Designing a minibinder against FliS

A tryptophan in the last helix of FliS is the most distinctive residue of this site, a broad aromatic side chain with leucines and an isoleucine nearby. FliS is a bacterial flagellar export chaperone, and the binder is a 79-residue miniprotein with three helices and a long loop between the second and third. Every structure and outcome here is a computed view of the interface, with nothing measured in a lab.

Target sequence: MAIVSPYEQYEMTKILSSSPLERVILLYRRSIGLLERSIEALDSNDLIGFSENIGKACKIIEYLLSVLDTERGGIVAENLAKLYDFSLFTLTSSNISKDREGILRVKNILTGLLESWEEIKRYG

Starting binder: SAEAIRQMKRSFLELLYGMLVDRVEEAIEREGLSYYEALVSDLGDPKSSSSSNSGVSAATAEELVREFPGLVRRILHAR

The predicted pose of the binder on its target:
């Protein structure tokens, strides 16, 4: 039986105490951080780290797309889904071609979306 | 009127929560917290999975990336 480290216990407590909106914000922040790590890895010629961080970011975007409800959200959700689709395509293509600018483009998309969710949090 | 603006803001927030925020919550309730934790934590080992397919052009994405934050800002700060 593994003992949970103080760091692991802190991370679990933070997630369990987060509001539903904060859980969405954490997904965005994590994906952006992963893309930052991928760019750093590429700049250091660490191709394994580059691909691994992209893959993890893709999983987050796939999760967001899979739960997104276009029936409830109408055109707003449909447009968000298109951004998630474009991001997944761009990350996959950039991973194959080692295209730093493609990774940065997706990071900028996610950052702009995150700012909106954070504004919504500050509003309420 | 001020009442109409308040109702528009409430309806917009209900739309945003219903389309994504509540859906993440529902997924966690249905499937448990472990997969979500794996996605957001440096401590987890996420499943190896990679698939994507896009029907959206770069030009369309550039338009869309401005529209959502613009809409949020316009509605939340309406007077």
């Amino acid at each position: 039986m593994a003992i949970v480290s103080p760091y692991e216990q802190y991370e679990m407590t933070k997630i369990l105490s987060s509001s539903p909106l904060e859980r969405v914000i954490l997904l965005y922040r994590r994906s952006i951080g992963l893309l930052e790590r991928s760019i750093e890895a590429l700049d250091s010629n660490d191709l394994i780290g580059f691909s691994e961080n992209i893959g993890k970011a893709c999983k987050i975007i796939e999760y967001l797309l899979s739960v997104l409800d276009t029936e409830r959200g109408g055109i707003v959700a449909e447009n968000l889904a298109k951004l998630y689709d474009f991001s997944l395509f761009t990350l996959t293509s950039s991973n194959i071609s080692k295209d730093r600018e493609g990774i940065l483009r997706v990071k900028n998309i996610l950052t702009g979306l995150l700012e909106s969710w954070e504004e919504i949090k500050r509003y309420g | 009127s001020a009442e109409a603006i308040r109702q528009m803001k409430r309806s917009f927030l209900e739309l945003l929560y219903g389309m994504l925020v509540d859906r993440v919550e529902e997924a966690i309730e249905r499937e448990g917290l472990s997969y979500y934790e794996a996605l957001v934590s440096d401590l987890g080992d996420p499943k190896s999975s990679s698939s994507s397919n896009s029907g959206v052009s770069a030009a369309t994405a550039e338009e869309l990336v401005r529209e959502f934050p613009g809409l949020v800002r316009r509605i939340l700060h309406a007077r």

Each round mutates the baseline, meaning the best design so far. Mutated positions are always the binder's.

Round 1. Here's what G to E at position 18 plus M to W at position 19 does to this binder: predicted affinity drops sharply. In the baseline, G18 grazes target D69 and R72, while M19 nestles among target L68, G73, V76, A77 and W117 and makes a backbone hydrogen bond with D69. The mutant has no reliable pose. A rigid indole may not fit where flexible methionine does, though the new glutamate could also crowd the site. The baseline stays.

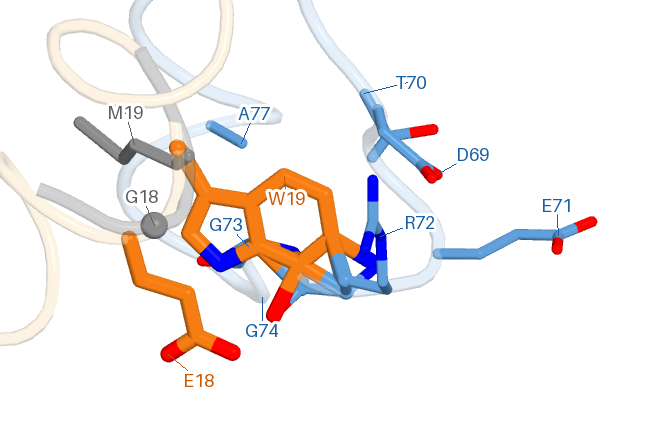
M to W at position 19 and G to E at position 18 near target D69, R72, G73 and A77, with old side chains gray, new ones orange and target residues blue. Only one of the repeated predictions is pictured each time, with dashes for its possible hydrogen bonds; some don't hold up in repeat predictions, and the text doesn't count them.

Round 2. Honestly, the mutant with Y to R at position 35 and S to T at position 41 looks like a wash in the prediction. R35 leans on target Y63 as the tyrosine does, and T41 keeps the backbone hydrogen bond to target R30. Arginine's long stem can probably stand in for the ring, and a backbone bond asks little of the side chain. Neither mutation is kept.

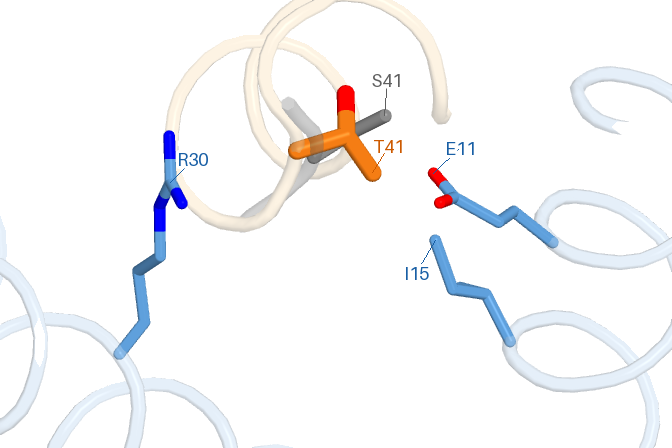
S to T at position 41, with target E11, I15 and R30.

Round 3. Swap in L to N at position 20 and L to I at position 43, and the design ends up a far weaker predicted binder. Baseline L20 sits against target L64, L68 and W117, and loop residue L43 touches target E8. No convincing complex emerges for the mutant. I suspect the asparagine, a polar amide on a greasy patch, but the pair isn't separated. Both are dropped.

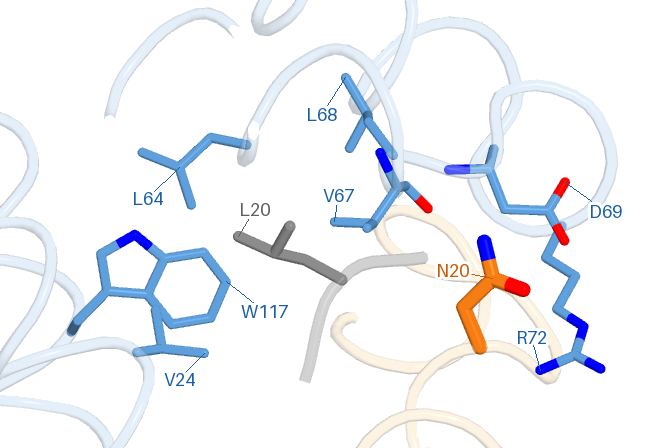
L to N at position 20, overlaid on the earlier pose, with target L64, L68 and W117.

Round 4. Here's what Y to H at position 17 with F to Y at position 68 does: it lowers predicted affinity. Binder Y17 brushes target L21 and I120, whereas H17 holds no lasting contact. Binder F68 reaches target V76, L113, S116 and W117, but Y68 keeps only V76 and L113. The added hydroxyl may push the ring out of a mostly nonpolar seat, though either mutation could carry the cost. The baseline stands.

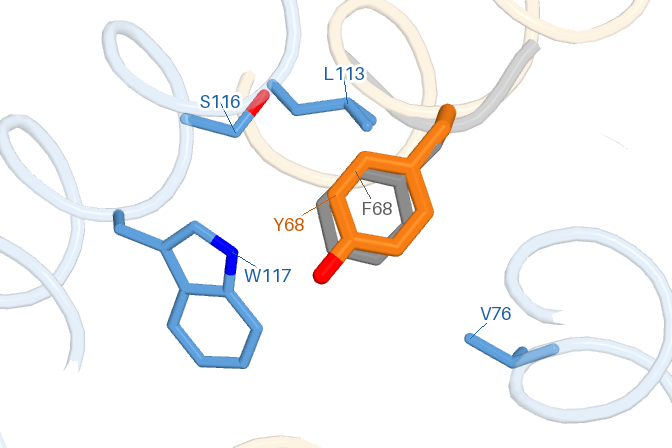
F to Y at position 68, with target V76, L113, S116 and W117.

Round 5. The mutant with Y to E at position 17 and L to I at position 39 looks like a predicted step backward. E17 loses the tyrosine's light touch on the target. I39 keeps target L27, I60 and Y63 but loses K59, perhaps because isoleucine branches closer to the backbone. Binder V21 also slips off target W117. Both replacements for Y17 come with a decline, so it may matter more than its contacts suggest, but neither is tested alone. Nothing carries forward.

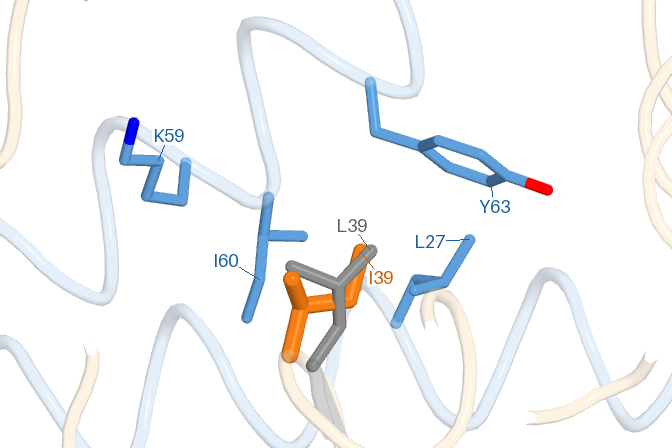
L to I at position 39, with target L27, K59, I60 and Y63.

Round 6. Swap in P to G at position 46 and S to V at position 50, and you get a stronger predicted binder. Both sit in the long loop. P46 rests on target K56 and K59, with a backbone hydrogen bond to K59, while G46 only skims E52 and K56. V50 keeps serine's faint contact with target E62 and adds one with T92, and binder V65 picks up target L83. These contacts don't really explain the gain, although glycine might let the loop relax. This becomes the baseline.

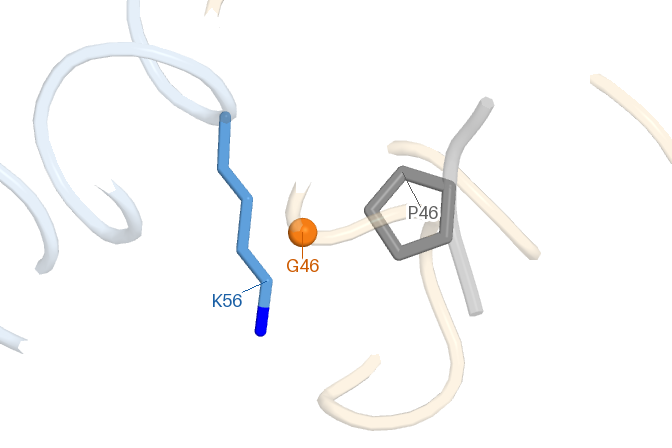
P to G at position 46 beside target K56, with the old binder overlaid on the new pose.

Round 7. Here's what V to A at position 40 plus L to R at position 64 does: computed affinity falls a long way. In the baseline, binder V40 meets target L26 and L27, and binder L64 lies against target N79, K82 and L83. The mutant can't be placed with confidence. Alanine gives up hydrophobic bulk, and arginine would bring a positive charge near target K82, so either could be responsible. Both are discarded.

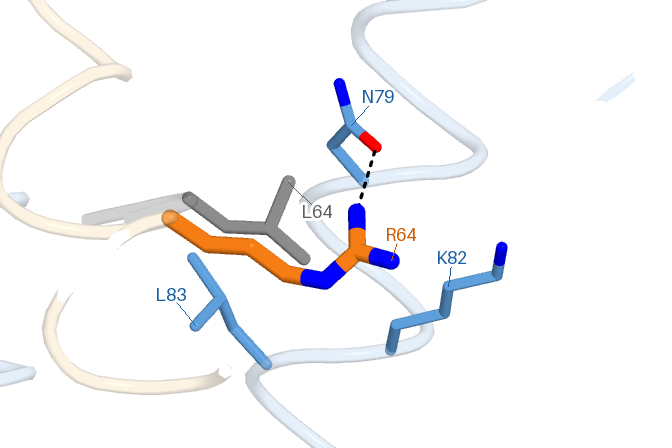
L to R at position 64, with target N79, K82 and L83.

Round 8. Honestly, M to K at position 19 with L to I at position 33 looks like a big step backward for predicted binding. Binder L33 has no steady target contact in this baseline, while M19 fills the hollow by target L68, V76 and W117. The mutant's placement is uncertain. Lysine has about methionine's reach but would bury a charge. Taken with round 1, this suggests the hollow prefers something both slender and nonpolar. The baseline is unchanged.

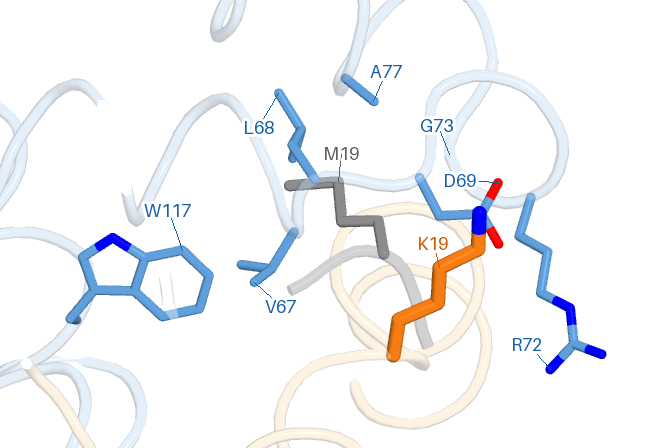
M to K at position 19, overlaid on the earlier pose, with target L68, G73, A77 and W117.

Round 9. Put in E to Q at position 14 and R to Q at position 23, and the design is predicted to bind much more weakly. Binder E14 makes no regular contact with FliS. Binder R23 lies along target V67 and forms a salt bridge with target D69, despite the like charge of target R72 nearby. With no dependable mutant pose to inspect, my guess is that the lost charge pairing hurts, though E14 could help stabilize its own helix. Neither is kept.

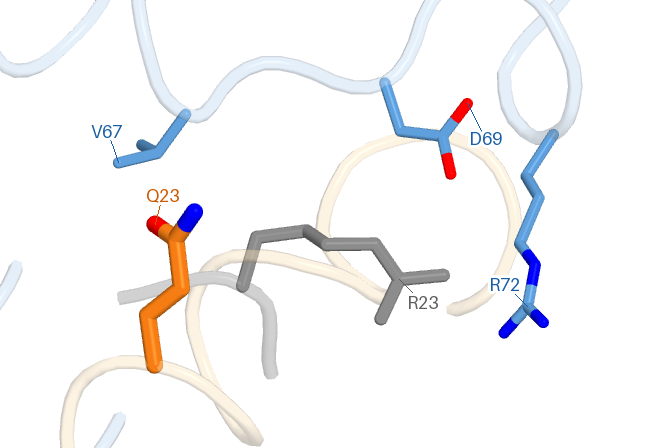
R to Q at position 23, overlaid on the earlier pose, with target V67, D69 and R72.

Round 10. Here's what L to A at position 20 and A to L at position 61 do together: they cut predicted affinity heavily. Baseline L20 covers target L64, L68 and W117, and binder A61 sits against target F86. The mutant finds no clear docking position. Alanine at 20 probably leaves a gap, which fits round 3 if that spot needs a full-sized hydrophobe. Leucine at 61 may also collide with the F86 ring. The baseline holds.

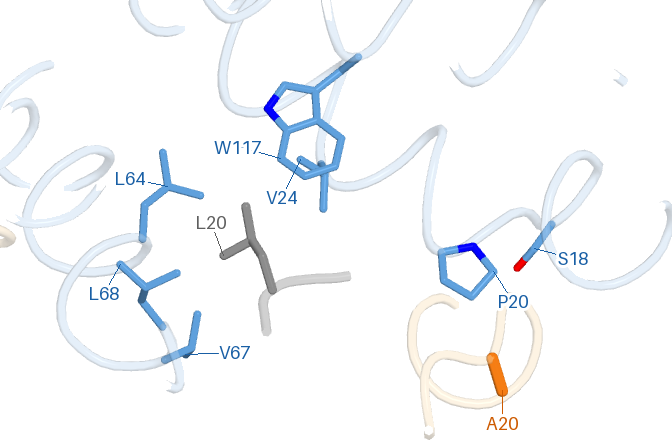
L to A at position 20, overlaid on the earlier pose, with target L64, L68 and W117.

Round 11. The mutant with L to M at position 15 and S to E at position 48 looks like a predicted draw. M15 covers target G73 and V76 just as leucine does, and loop position 48 only grazes target G55 either way. Trading one medium hydrophobe for another apparently suits this patch equally well. The mutations are left behind.

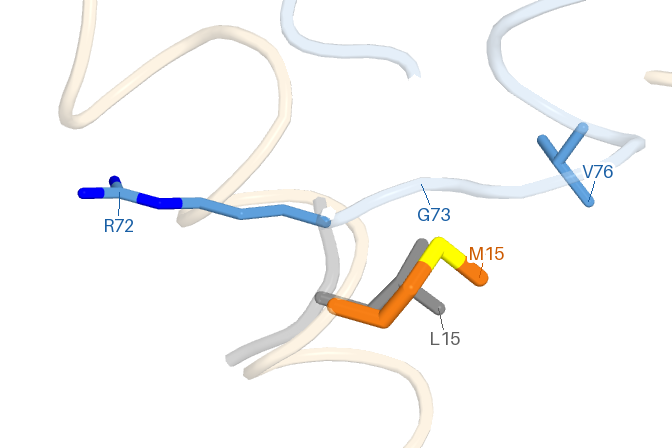
L to M at position 15, with target R72, G73 and V76.

Round 12. Swap in L to N at position 39 and S to V at position 51, and expected binding ends up far weaker. Binder S51 has no stable target contact, but L39 tucks between target L27, K59, I60 and Y63. No trustworthy pose remains. The amide is the likelier culprit in such nonpolar surroundings, and the milder decline with isoleucine in round 5 fits that reading. Both are dropped.

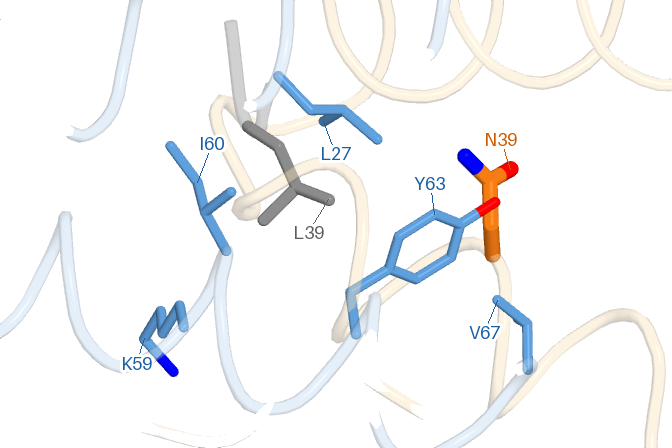
L to N at position 39, overlaid on the earlier pose, with target L27, K59, I60 and Y63.

Round 13. Here's what V to F at position 50 with S to N at position 51 does: predicted affinity stays about the same. Where V50 skims target E62 and T92, F50 settles against E62 and L88. N51, like serine, stays clear of the target. Extra contact from a flexible loop may not pay for the cost of pinning it down. The baseline stays.

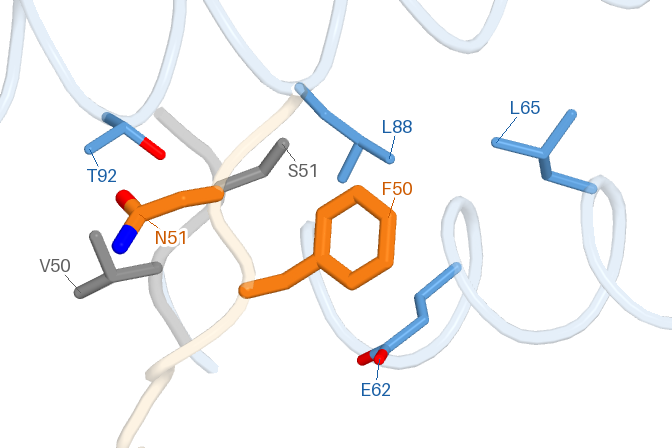
V to F at position 50 and S to N at position 51, with target E62, L88 and T92.

Round 14. Honestly, the mutant with E to L at position 37 and V to A at position 65 looks like a predicted improvement. Baseline E37 has no lasting target contact, whereas L37 lies against target M12 and I15. A65 keeps target I109 but lets go of L83, and binder L13 gains target I120. Leucine suits that nonpolar patch, but removing the charge or letting the third helix settle over a smaller residue could equally explain the gain. Both mutations enter the baseline.

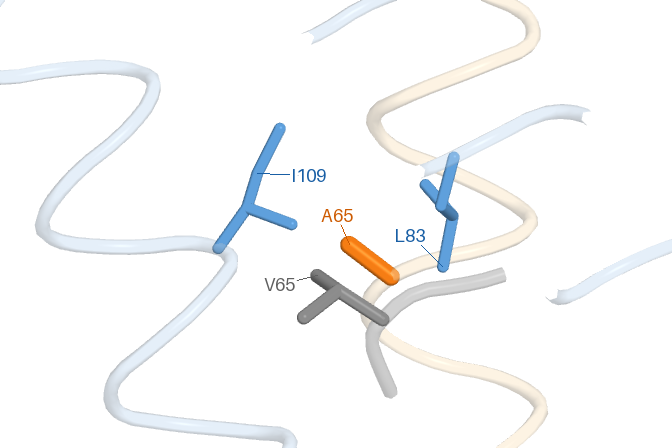
V to A at position 65, with target L83 and I109.

Round 15. Bring in L to K at position 13 and V to Y at position 24, and you have a much weaker predicted binder. Binder L13 rests on target I120 and Y123, and binder V24 fits against target V24 and Y63. The mutant gives no credible arrangement. Tyrosine is probably too large for valine's space, and lysine puts a charge on a hydrophobic contact, so blame can't be assigned. Neither goes forward.

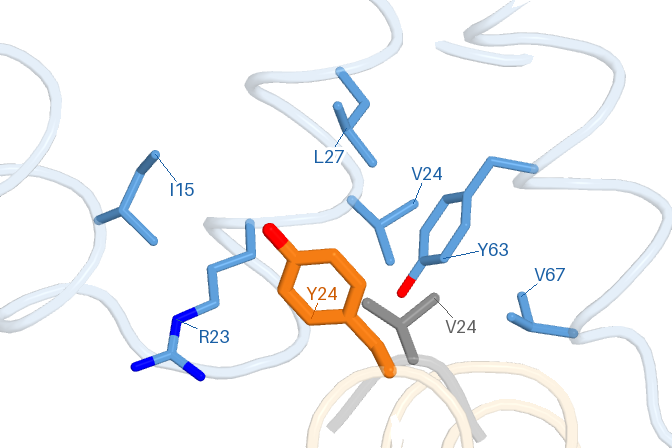
V to Y at position 24, with target V24, L27, Y63 and V67.

Round 16. Here's what L to S at position 37 plus R to H at position 73 does: it leaves predicted affinity roughly unchanged. S37 only brushes target M12 and I15, where leucine sits firmly. H73 hydrogen bonds to target E119, which the arginine merely grazes. Binder D45 gains a backbone hydrogen bond to target K59, while binder M19 loses target W117. Either the changes offset each other, or leucine's packing contributes less than round 14 might suggest. The baseline keeps L37 and R73.

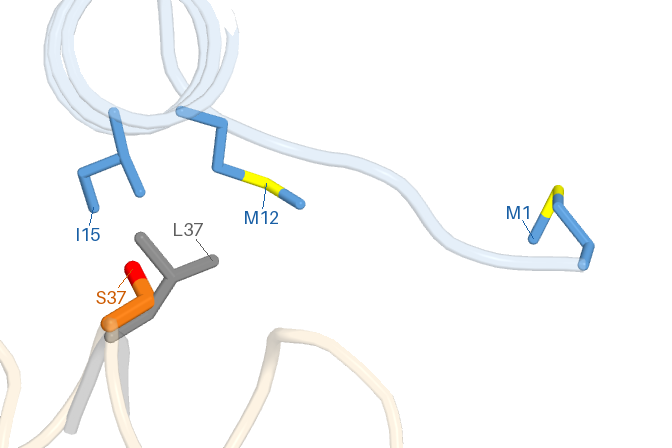
L to S at position 37, with target M1, M12 and I15.

Round 17. The mutant with L to F at position 16 and L to V at position 37 looks like a step down in predicted affinity. F16 keeps leucine's contacts with target W117 and I120 and adds V76, and V37 still meets target M12 and I15. Binder R73 even gains a salt bridge with target E119. The contacts don't account for the decline. Since serine is tolerated at 37, I lean toward strain from the larger ring at 16. Both are discarded.

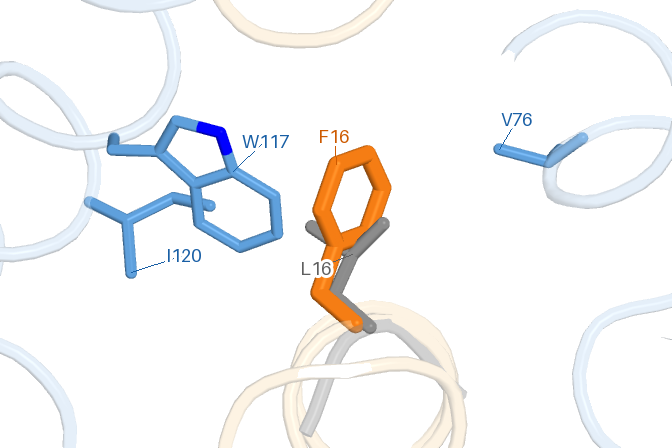
L to F at position 16, with target V76, W117 and I120.

Round 18. Swap in S to G at position 54 and S to D at position 57, and the design is predicted to bind much like the baseline. S54 rests on target F89, while G54 only skims D85 and F89. Position 57 grazes target F86 with either residue, and binder E62 gains a salt bridge with target R105. These loop side chains seem to contribute little, unless the new bridge masks a loss. Neither mutation is kept.

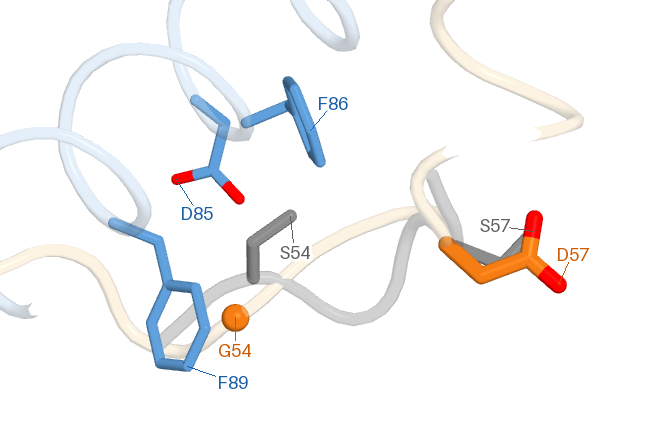
S to G at position 54 and S to D at position 57, with target D85, F86 and F89.

The best design overall comes from round 14 and carries L37, G46, V50 and A65. Its modelled interface is confident, and it is predicted to bind far better than the starting design.

Final binder: SAEAIRQMKRSFLELLYGMLVDRVEEAIEREGLSYYLALVSDLGDGKSSVSSNSGVSAATAEELAREFPGLVRRILHAR

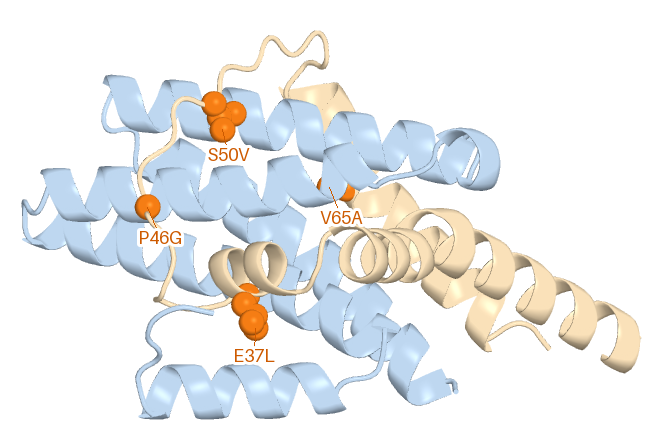
The whole final complex, with FliS pale blue, the binder pale orange and side chains that differ from the start as orange spheres.

So what does FliS want? With mutations always paired, single-position preferences are inferences, but the predictions favor a closely fitted hydrophobic core around target W117. That means leucine at binder positions 16 and 20, slender methionine at 19 and phenylalanine at 68, with L13 covering target I120 and Y123. Near target L27 and Y63, they favor a compact valine at binder position 24, leucine at 39 and valine at 40. They also favor keeping binder R23 paired with target D69, L64 beside target L83, a small residue at 61 against target F86, and tyrosine at 17.

There is more freedom at binder positions 15, 35 and 41 and in much of the long loop, where glycine at 46 with valine at 50 is favored. Leucine at 37 with alanine at 65 is also favored, though 37 may not need a hydrophobe. The predictions argue against putting charges or amides into the nonpolar seats, shrinking the side chains that fill them, or forcing in bigger rings, even when that adds contacts.